Biochemist: The target is the CI repressor from Acetobacter: MSIRSIIKRAGGPSKVARLLGIHHSAVIRWDNIPYERVIPLEEATGIPREELRPDLFKRTPKREARA

The starting design is an antibody Fv: VH: EVQLVESGGGLVQPGGSLRLSCAASGFTLSYYAMNWVRQAPGKGLEWVGEIIQDDDPPTTHYAESVKGRFTISRDDSKNSLYLQMNSLKTEDTAVYYCARVYPPGGPGGGGKLLQGPWGQGTTVTVSS VL: DIVMTQTPLSLSVTPGQPASISCKSSQSVVDSDGNTWLNWVLQKPGQSPQRLIYEVSKRASGVPDRFSGSGSGTDFTLKISRVEAEDVGVYYCMQTLNNPTFGQGTKLEIK

In silico complex, binder last:
Amino acid sequence: MSIRSIIKRAGGPSKVARLLGIHHSAVIRWDNIPYERVIPLEEATGIPREELRPDLFKRTPKREARA
Amino acid sequence: EVQLVESGGGLVQPGGSLRLSCAASGFTLSYYAMNWVRQAPGKGLEWVGEIIQDDDPPTTHYAESVKGRFTISRDDSKNSLYLQMNSLKTEDTAVYYCARVYPPGGPGGGGKLLQGPWGQGTTVTVSS
Amino acid sequence: DIVMTQTPLSLSVTPGQPASISCKSSQSVVDSDGNTWLNWVLQKPGQSPQRLIYEVSKRASGVPDRFSGSGSGTDFTLKISRVEAEDVGVYYCMQTLNNPTFGQGTKLEIK
């Protein structure tokens, strides 16, 4: 999922900026969500961290969870 | 093949109004933040305002020197950006450019910020 | 508004020699994530402006590696290691931390 698609799904650059308490100028110029913004954005939007930054977070396969 | 073409410039009296257009081709204009930037004769560049991508309703911001007098809008069906200029002053005399802004490294931002596409500019002269 | 101040305002360089342009901001252009929103733009004679450098030191696509940017906080430098005839024009620094503002411009000419 592209960063544009992620930010649009989160409600657009202006809303993301408000949710994170930062200026929209940064959000419209991100090439990736900054590491320290991933968890706050997950909490505010419900978008999983693995979708926000798949390069930093990997899904645990359900079949390999302990029985 | 990515292009921006500004139009609508001309001579206008102080207190008058003018509407500038910026027609985009080769990309979907609404996917990017777009800027208006102006350059007075023999002077440097001055940011005028912006319209933000993907916000609903659209979000705009303006330089203090034009706030309340200028309005940026976008028509997605025409892939065009507009600058409505009211209450024009002689200090608004300039070449007006539109310019694309996008993320430097993202899928939609792999191109150059402010290098291109910039339009060729359209000239506004405010004089009695 | 953040005021951007460039020095020199004019520069005349022999082809093949280096050039250096300074840009100082009236306040930090670093955001709360540590990103520095400082850019360099070139306007060649009779042309629209084009981006050279973004985020202090990152070259825009198609920009030769003889262009380099450096600096931090409020003090920034654009260097051209070997000036070529095609490099003539006016160079602007620009901050995009908030509402964009430009320096006054530095006119680069060939001797």
């Amino acid at each position: 999922m592209s960063i544009r698609s992620i930010i649009k799904r989160a409600g657009g650059p202006s809303k993301v900026a408000r949710l994170l308490g930062i200026h929209h100028s940064a959000v419209i110029r991100w090439d990736n969500i900054p590491y320290e913004r991933v968890i706050p954005l997950e909490e505010a939007t419900g978008i999983p961290r693995e979708e926000l930054r798949p390069d930093l977070f990997k899904r645990t396969p359900k079949r390999e969870a302990r029985a | 093949e990515v292009q921006l073409v500004e139009s609508g410039g001309g001579l206008v009296q102080p207190g008058g109004s003018l509407r500038l257009s910026c027609a985009a081709s080769g990309f979907t204009l609404s996917y990017y933040a777009m800027n208006w930037v102006r350059q007075a004769p023999g002077k440097g560049l001055e940011w005028v305002g912006e319209i933000i991508q993907d916000d609903d309703p659209p979000t705009t911001h303006y330089a203090e020197s034009v706030k309340g007098r200028f309005t940026i809008s976008r028509d997605d069906s025409k892939n065009s950006l507009y600058l409505q200029m009211n209450s024009l002053k002689t200090e608004d005399t300039a070449v007006y450019y539109c310019a694309r802004v996008y993320p430097p490294g993202g899928p939609g931002g792999g191109g150059k910020l402010l290098q291109g596409p910039w339009g060729q500019g359209t000239t506004v002269t405010v004089s009695s | 508004d953040i005021v951007m101040t460039q020095t020199p305002l004019s520069l005349s360089v022999t082809p093949g020699q280096p050039a250096s342009i300074s840009c100082k901001s009236s306040q930090s252009v670093v955001d709360s994530d540590g990103n520095t929103w400082l850019n360099w733009v070139l306007q060649k004679p009779g042309q629209s402006p084009q981006r050279l450098i973004y985020e202090v030191s990152k070259r825009a696509s198609g920009v030769p590696d003889r262009f380099s940017g450096s600096g931090s906080g409020t003090d920034f430098t654009l260097k051209i290691s070997r000036v070529e005839a095609e490099d003539v024009g006016v160079y602007y620094c620009m901050q995009t931390l908030n509402n964009p503002t430009f320096g006054q411009g530095t006119k680069l000419e060939i001797k």

Numbering runs sequentially along each chain, rather than by an antibody scheme. How does this design sit?

Structural biologist: Heavy CDR-H2 covers a broad patch: heavy I52 and Q53 rest against target P13 and I28, heavy D54 forms a salt bridge with target R4, and heavy D55 and T59 hydrogen-bond to target S14. Heavy E50 and H61 hydrogen-bond to target H24. Both chains gather around target R29, while light S32 and D33 engage target R37. These structures, like every gain, loss or tie, are computed rather than measured. Each variant is built on and compared with the template, the best design so far.

Biochemist: Does the variant with heavy I52->Y, D55->G and G105->N gain or lose affinity?

Structural biologist: It loses a great deal of predicted affinity, and no reliable pose emerges. Glycine cannot supply the side chain that heavy D55 offers target S14, and tyrosine may crowd the spot where heavy I52 meets target P13, H24 and I28. Heavy G105 only grazes target D31 to begin with.

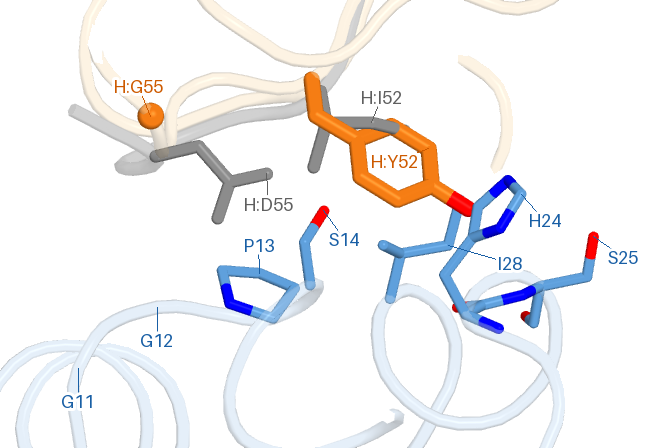
Heavy I52->Y and D55->G are overlaid on the template's pose near target P13, S14, H24 and I28, with old side chains gray, new ones orange and target residues blue. Throughout, dashed lines are the polar contacts of just the one model drawn; the description keeps to bonds found in a majority of the models.

Biochemist: Do heavy I52->L and D54->Y with light T96->Q compromise recognition?

Structural biologist: Yes, modelled recognition suffers badly, and the binder's placement becomes uncertain. Tyrosine removes the charge pairing heavy D54 with target R4, a plausible cost. Leucine also changes the branching beside target I28, and glutamine lengthens a side chain that lies against target R29, so the blame cannot be divided.

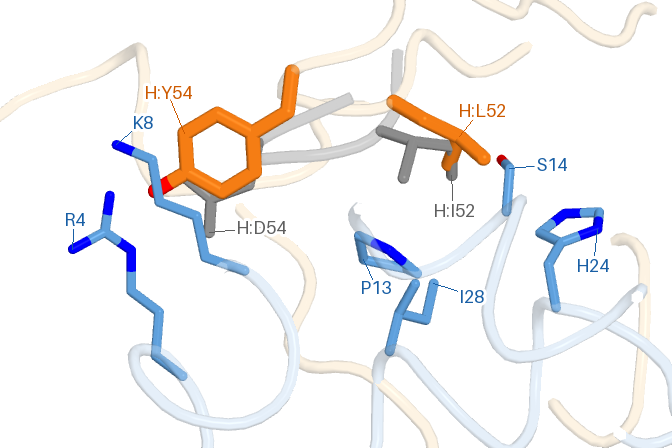
Heavy D54->Y and I52->L are overlaid on the template's pose beside target R4, K8, P13, H24 and I28.

Biochemist: Is light S32->Y with light N98->R affinity-enhancing, affinity-reducing or neutral?

Structural biologist: About neutral in the prediction, so the template stays. Light S32's hydrogen bond to target R37 gives way to a glancing tyrosine contact, while arginine leans on target H23 as asparagine does.

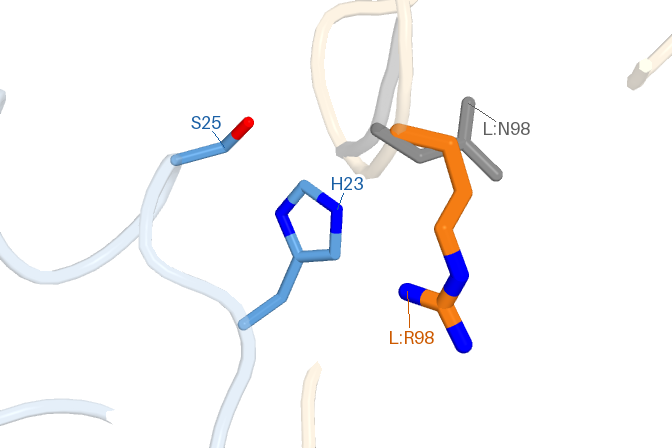
Light N98->R is shown with target H23 and S25.

Biochemist: Does affinity rise or fall with heavy Q53->K, heavy P104->F and light N35->V?

Structural biologist: It is predicted to fall steeply. In the template, heavy Q53 meets target P13 and I28, heavy P104 meets target R29, and light N35 has no consistent partner. Lysine may be unwelcome in a loop facing target R4 and K8, but without a dependable pose that remains a guess.

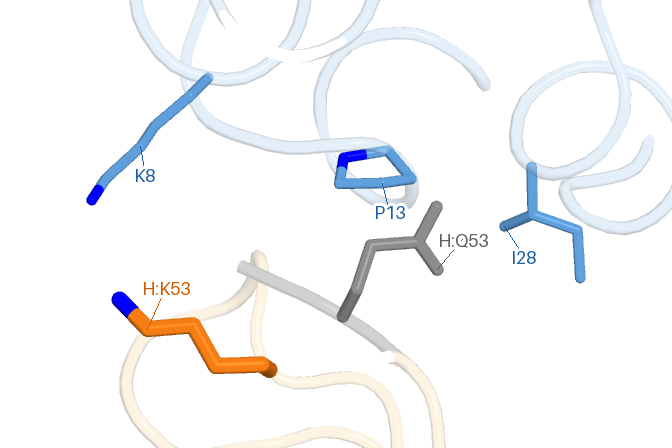
Heavy Q53->K is superimposed on the template's pose near target K8, P13 and I28.

Biochemist: Is recognition compromised by heavy D54->W, heavy L113->E and light D33->F?

Structural biologist: Yes, severely, by the computed estimate, with no trustworthy arrangement. Heavy D54 and light D33 pair with target R4 and R37 respectively, and neutral aromatic rings cannot keep those salt bridges. That seems a likelier cause than changing heavy L113, which makes no steady contact.

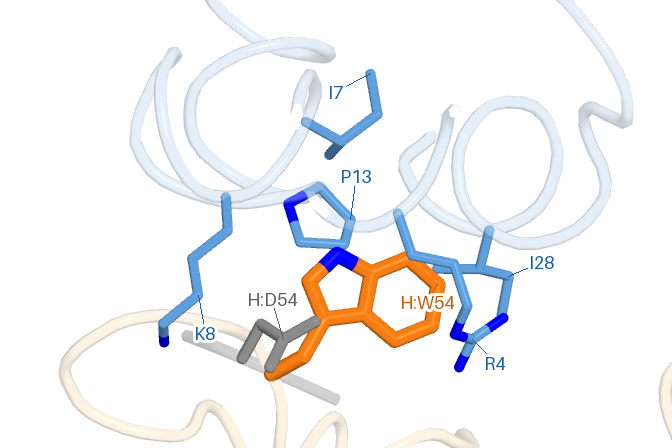
Heavy D54->W is shown among target R4, I7, K8, P13 and I28.

Biochemist: How would you classify heavy E50->L with heavy D55->R?

Structural biologist: As strongly affinity-reducing in the model, which settles on no clear pose. Leucine cannot reproduce heavy E50's hydrogen bond to target H24. Arginine puts a long, positive side chain where a short acid bonds to target S14, and nearby target K15 and R18 might repel it.

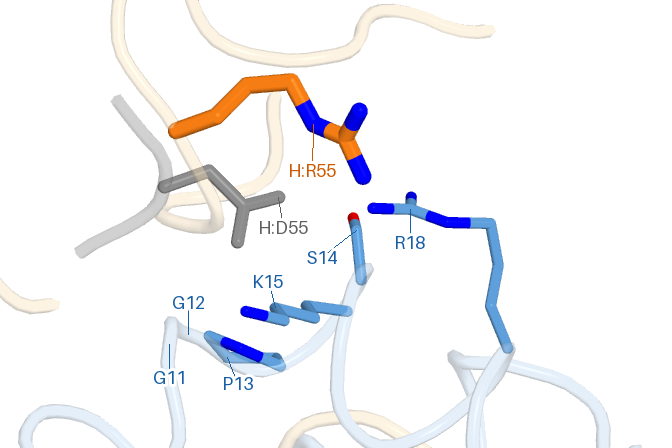
Heavy D55->R is overlaid on the template's pose near target S14, K15 and R18.

Biochemist: Does heavy P104->F with light W37->F gain or lose affinity?

Structural biologist: It gains a great deal of predicted affinity and becomes the template. Both original residues lean only on target R29. Heavy F104 now lies against target A26, R29 and W30, with a backbone-to-backbone hydrogen bond to R29, while light F37 covers target S25, A26 and R29. Heavy A33 also reaches target I28, and light L97 makes a backbone hydrogen bond to target S25. Enlarging one residue while shrinking the other may fit flat rings more snugly around this helix, though neither mutation is tested alone.

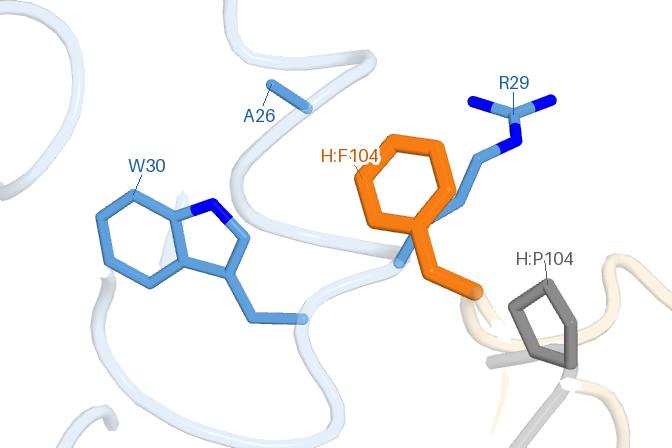
Heavy P104->F is shown by target A26, R29 and W30, with the previous binder laid onto the new pose.

Biochemist: Do heavy Y31->D and light N98->T compromise recognition?

Structural biologist: Yes, predicted recognition is far poorer. Heavy D31 adds a salt bridge to target R4, and light T98 keeps the contact with target H23. However, heavy A33 leaves target I28, and heavy Q53 loses both target P13 and its hydrogen bond to the target I28 backbone. Those losses may outweigh the new charge pair.

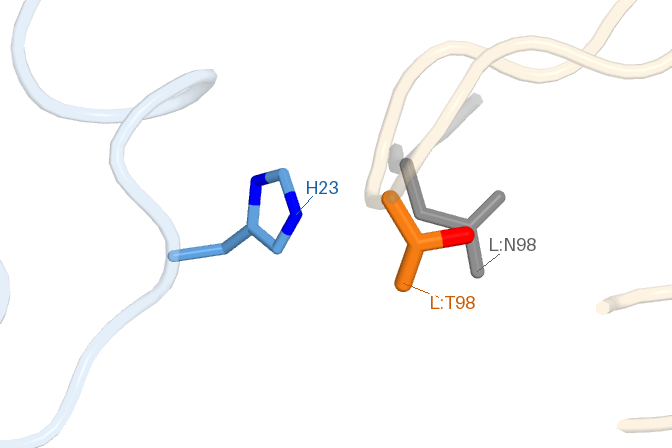
Light N98->T is shown beside target H23.

Biochemist: Which class fits heavy Q53->Y with light T96->L and L97->T?

Structural biologist: Affinity-reducing, as computed. Tyrosine still meets target P13 and I28 but lacks glutamine's hydrogen bond to the I28 backbone. Light L96 gains a backbone hydrogen bond to target R29, and light T97 retains the one to target S25. Meanwhile heavy V101 leaves target I28 and R29, and heavy F104 loses its backbone bond, suggesting a looser heavy-chain fit on the helix.

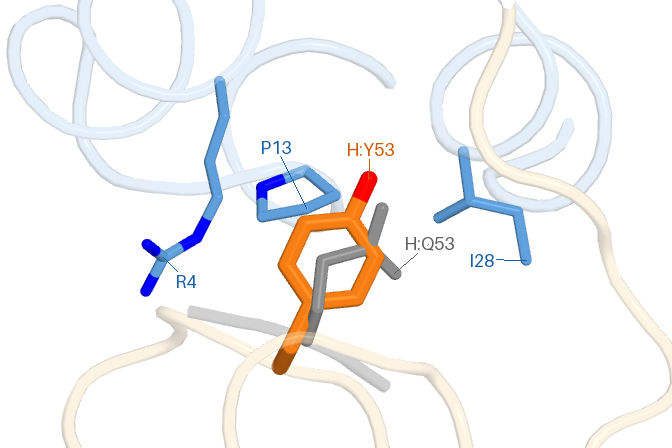
Heavy Q53->Y is shown with target R4, P13 and I28.

Biochemist: Is affinity gained or lost with heavy Y31->D plus light S32->Y and N98->T?

Structural biologist: Lost, by a wide predicted margin. Heavy D31 pairs with target R4, heavy D54 gains a salt bridge to target K8, and light T98 stays on target H23. But light Y32 forfeits serine's hydrogen bond to target R37, and the heavy A33 and Q53 losses around target P13 and I28 recur. Extra salt bridges apparently do not compensate.

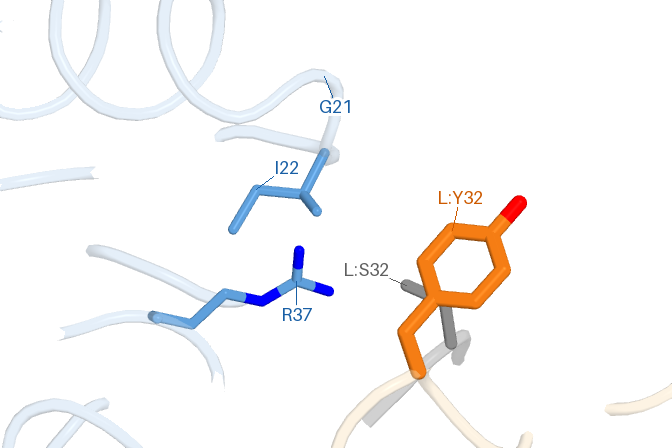
Light S32->Y is shown near target G21, I22 and R37.

Biochemist: Does heavy L114->Y with light S32->Y impair recognition?

Structural biologist: Yes, greatly, in the model. Light Y32 trades the hydrogen bond to target R37 for contact with target I22. Neither residue at heavy 114 steadily touches the target, yet heavy A33 and V101 lose their hold on the target helix as heavy Y102 moves onto target I28 and R29. The mutation may reshape CDR-H3 indirectly.

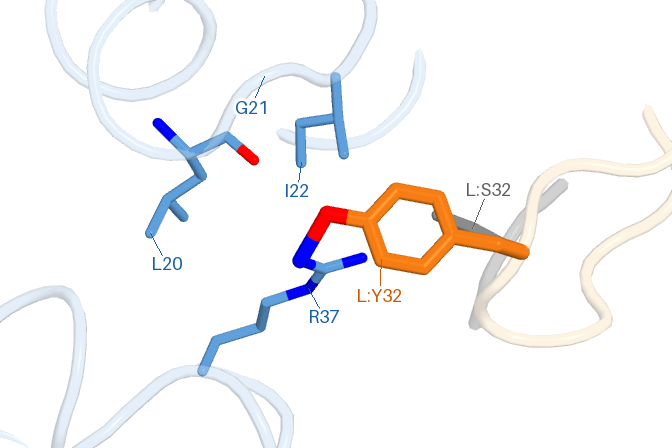
Light S32->Y is shown alongside target L20, G21, I22 and R37.

Biochemist: Classify light D33->W with light F37->Q.

Structural biologist: Sharply affinity-reducing by prediction, with no convincing pose. Tryptophan removes a possible repulsion between light D33 and target E36, but also the salt bridge to target R37. Glutamine takes away the ring covering target S25, A26 and R29. Either loss could matter.

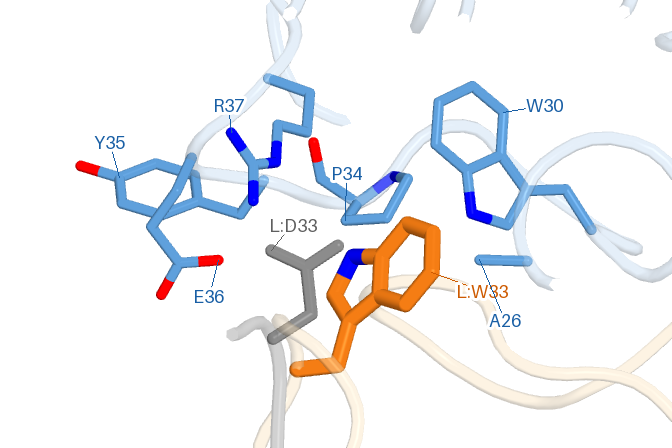
Light D33->W is superimposed on the template's pose near target W30, P34, E36 and R37.

Biochemist: Does heavy L114->Y with light S32->Y and N98->T gain or lose affinity?

Structural biologist: Its expected affinity drops a long way. Light Y32 rests against target R37 in place of the hydrogen bond, and light T98 keeps target H23 while adding a backbone bond to target S25. Heavy Y114 has no stable contact, but heavy A33 and V101 again disengage, consistent with an indirect effect on the loop.

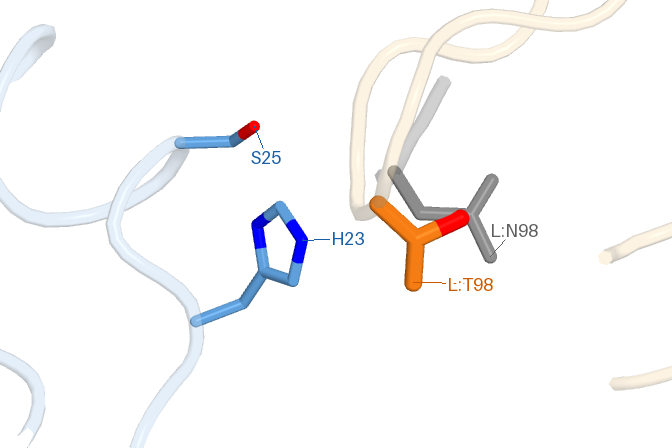
Light N98->T is shown next to target H23 and S25.

Biochemist: Do light S32->Y and N98->T by themselves compromise recognition?

Structural biologist: Yes, computed recognition declines. Light Y32 merely brushes target R37, light T98 only skims target H23 and S25, and light L97 loses its backbone bond to target S25. The decline is milder than with heavy Y31->D or L114->Y added, suggesting that each carries its own cost in this setting.

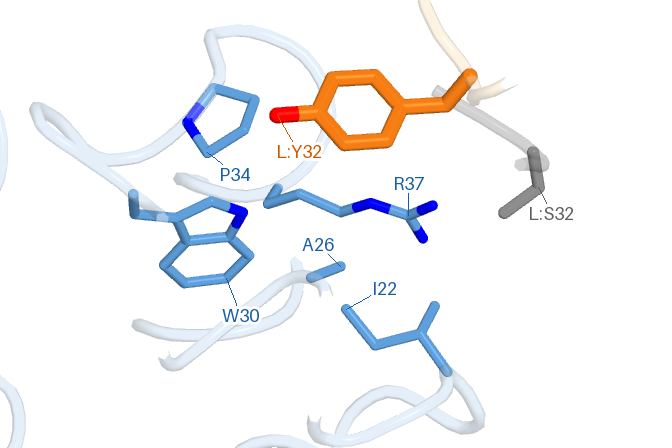
Light S32->Y is shown among target I22, A26, W30, P34 and R37.

Biochemist: Are heavy Y31->D and V101->I with light N98->T enhancing, reducing or neutral?

Structural biologist: Affinity-enhancing in the prediction, and all three enter the template. Heavy D31 adds its salt bridge to target R4, while light T98 only grazes target H23 and S25. Unlike valine, heavy I101 has no steady contact with target I28 or R29. The pose shifts: heavy D54, T59 and F104 gain packing against target P13, S14 and I28 respectively, although the heavy A33 and Q53 losses recur.

The same variant without heavy V101->I fares far worse, so isoleucine makes the difference in this combination. Its own contacts do not explain why; it may reposition CDR-H3.

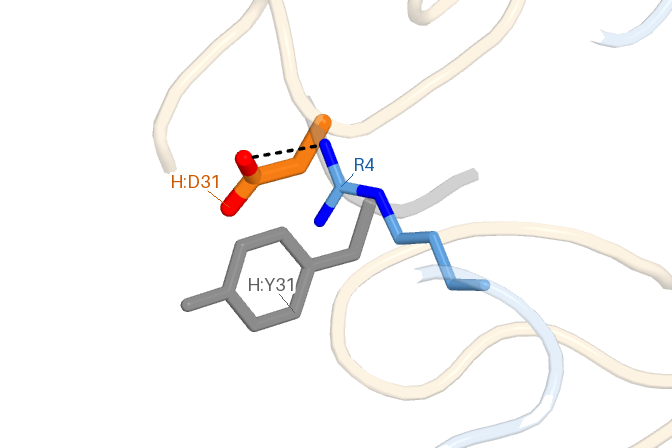
Heavy Y31->D is shown beside target R4.

Biochemist: Do heavy D31->Y and P107->R with light T98->K raise or lower affinity?

Structural biologist: They lower predicted affinity greatly. Heavy Y31 touches target R4 without the salt bridge, heavy R107 loses proline's faint contact with that arginine, and light K98 settles against target H23. The pose shifts, and target R29 loses both heavy F104's packing and its backbone bond with heavy G111. Making the binder more positive may suit this arginine-bearing surface poorly, and replacing proline may loosen the loop.

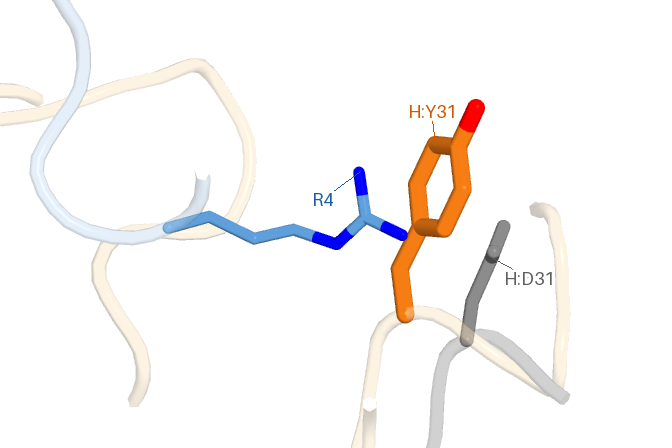
Heavy D31->Y is shown beside target R4.

Biochemist: Which design comes out best overall?

Structural biologist: The one carrying heavy Y31->D, V101->I and P104->F with light W37->F and N98->T: VH: EVQLVESGGGLVQPGGSLRLSCAASGFTLSDYAMNWVRQAPGKGLEWVGEIIQDDDPPTTHYAESVKGRFTISRDDSKNSLYLQMNSLKTEDTAVYYCARIYPFGGPGGGGKLLQGPWGQGTTVTVSS VL: DIVMTQTPLSLSVTPGQPASISCKSSQSVVDSDGNTFLNWVLQKPGQSPQRLIYEVSKRASGVPDRFSGSGSGTDFTLKISRVEAEDVGVYYCMQTLTNPTFGQGTKLEIK

It is predicted to bind far better than the start, with moderate confidence in its interface.

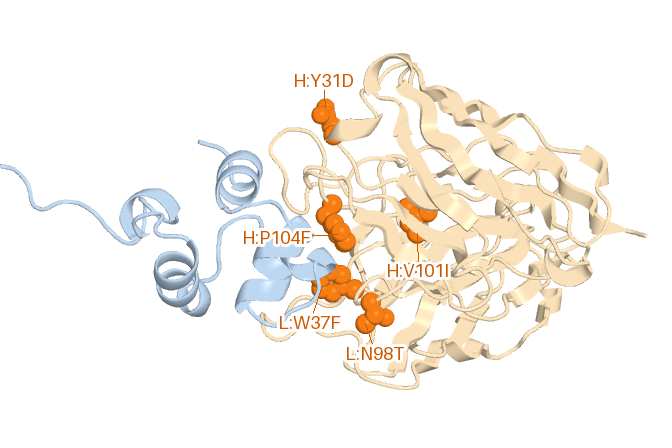
The whole final complex is shown with the target pale blue, the binder pale orange and side chains that differ from the start as orange spheres.

Biochemist: What does this target want from a binder?

Structural biologist: The predictions favor phenylalanines together at heavy 104 and light 37, covering the target helix at S25, A26, I28 and R29. Around them they favor acids facing arginines: heavy D54 and D31 at target R4, light D33 at target R37, and light E55 at target R29. Heavy D31 with light T98 pays off only alongside heavy I101, so a residue without steady contact can decide whether a combination works.

The favored design also keeps a branched hydrophobic residue, heavy I52, against target P13, H24 and I28, short polar heavy D55 and T59 at target S14, heavy E50 at target H24, and a small hydroxyl, light S32, at target R37.

The predictions argue against replacing the interface acids with aromatic, aliphatic or positive residues, against adding bulk in CDR-H2 or at heavy 114, and against losing the ring at light 37. Those mutations come in combinations, so their individual costs remain uncertain.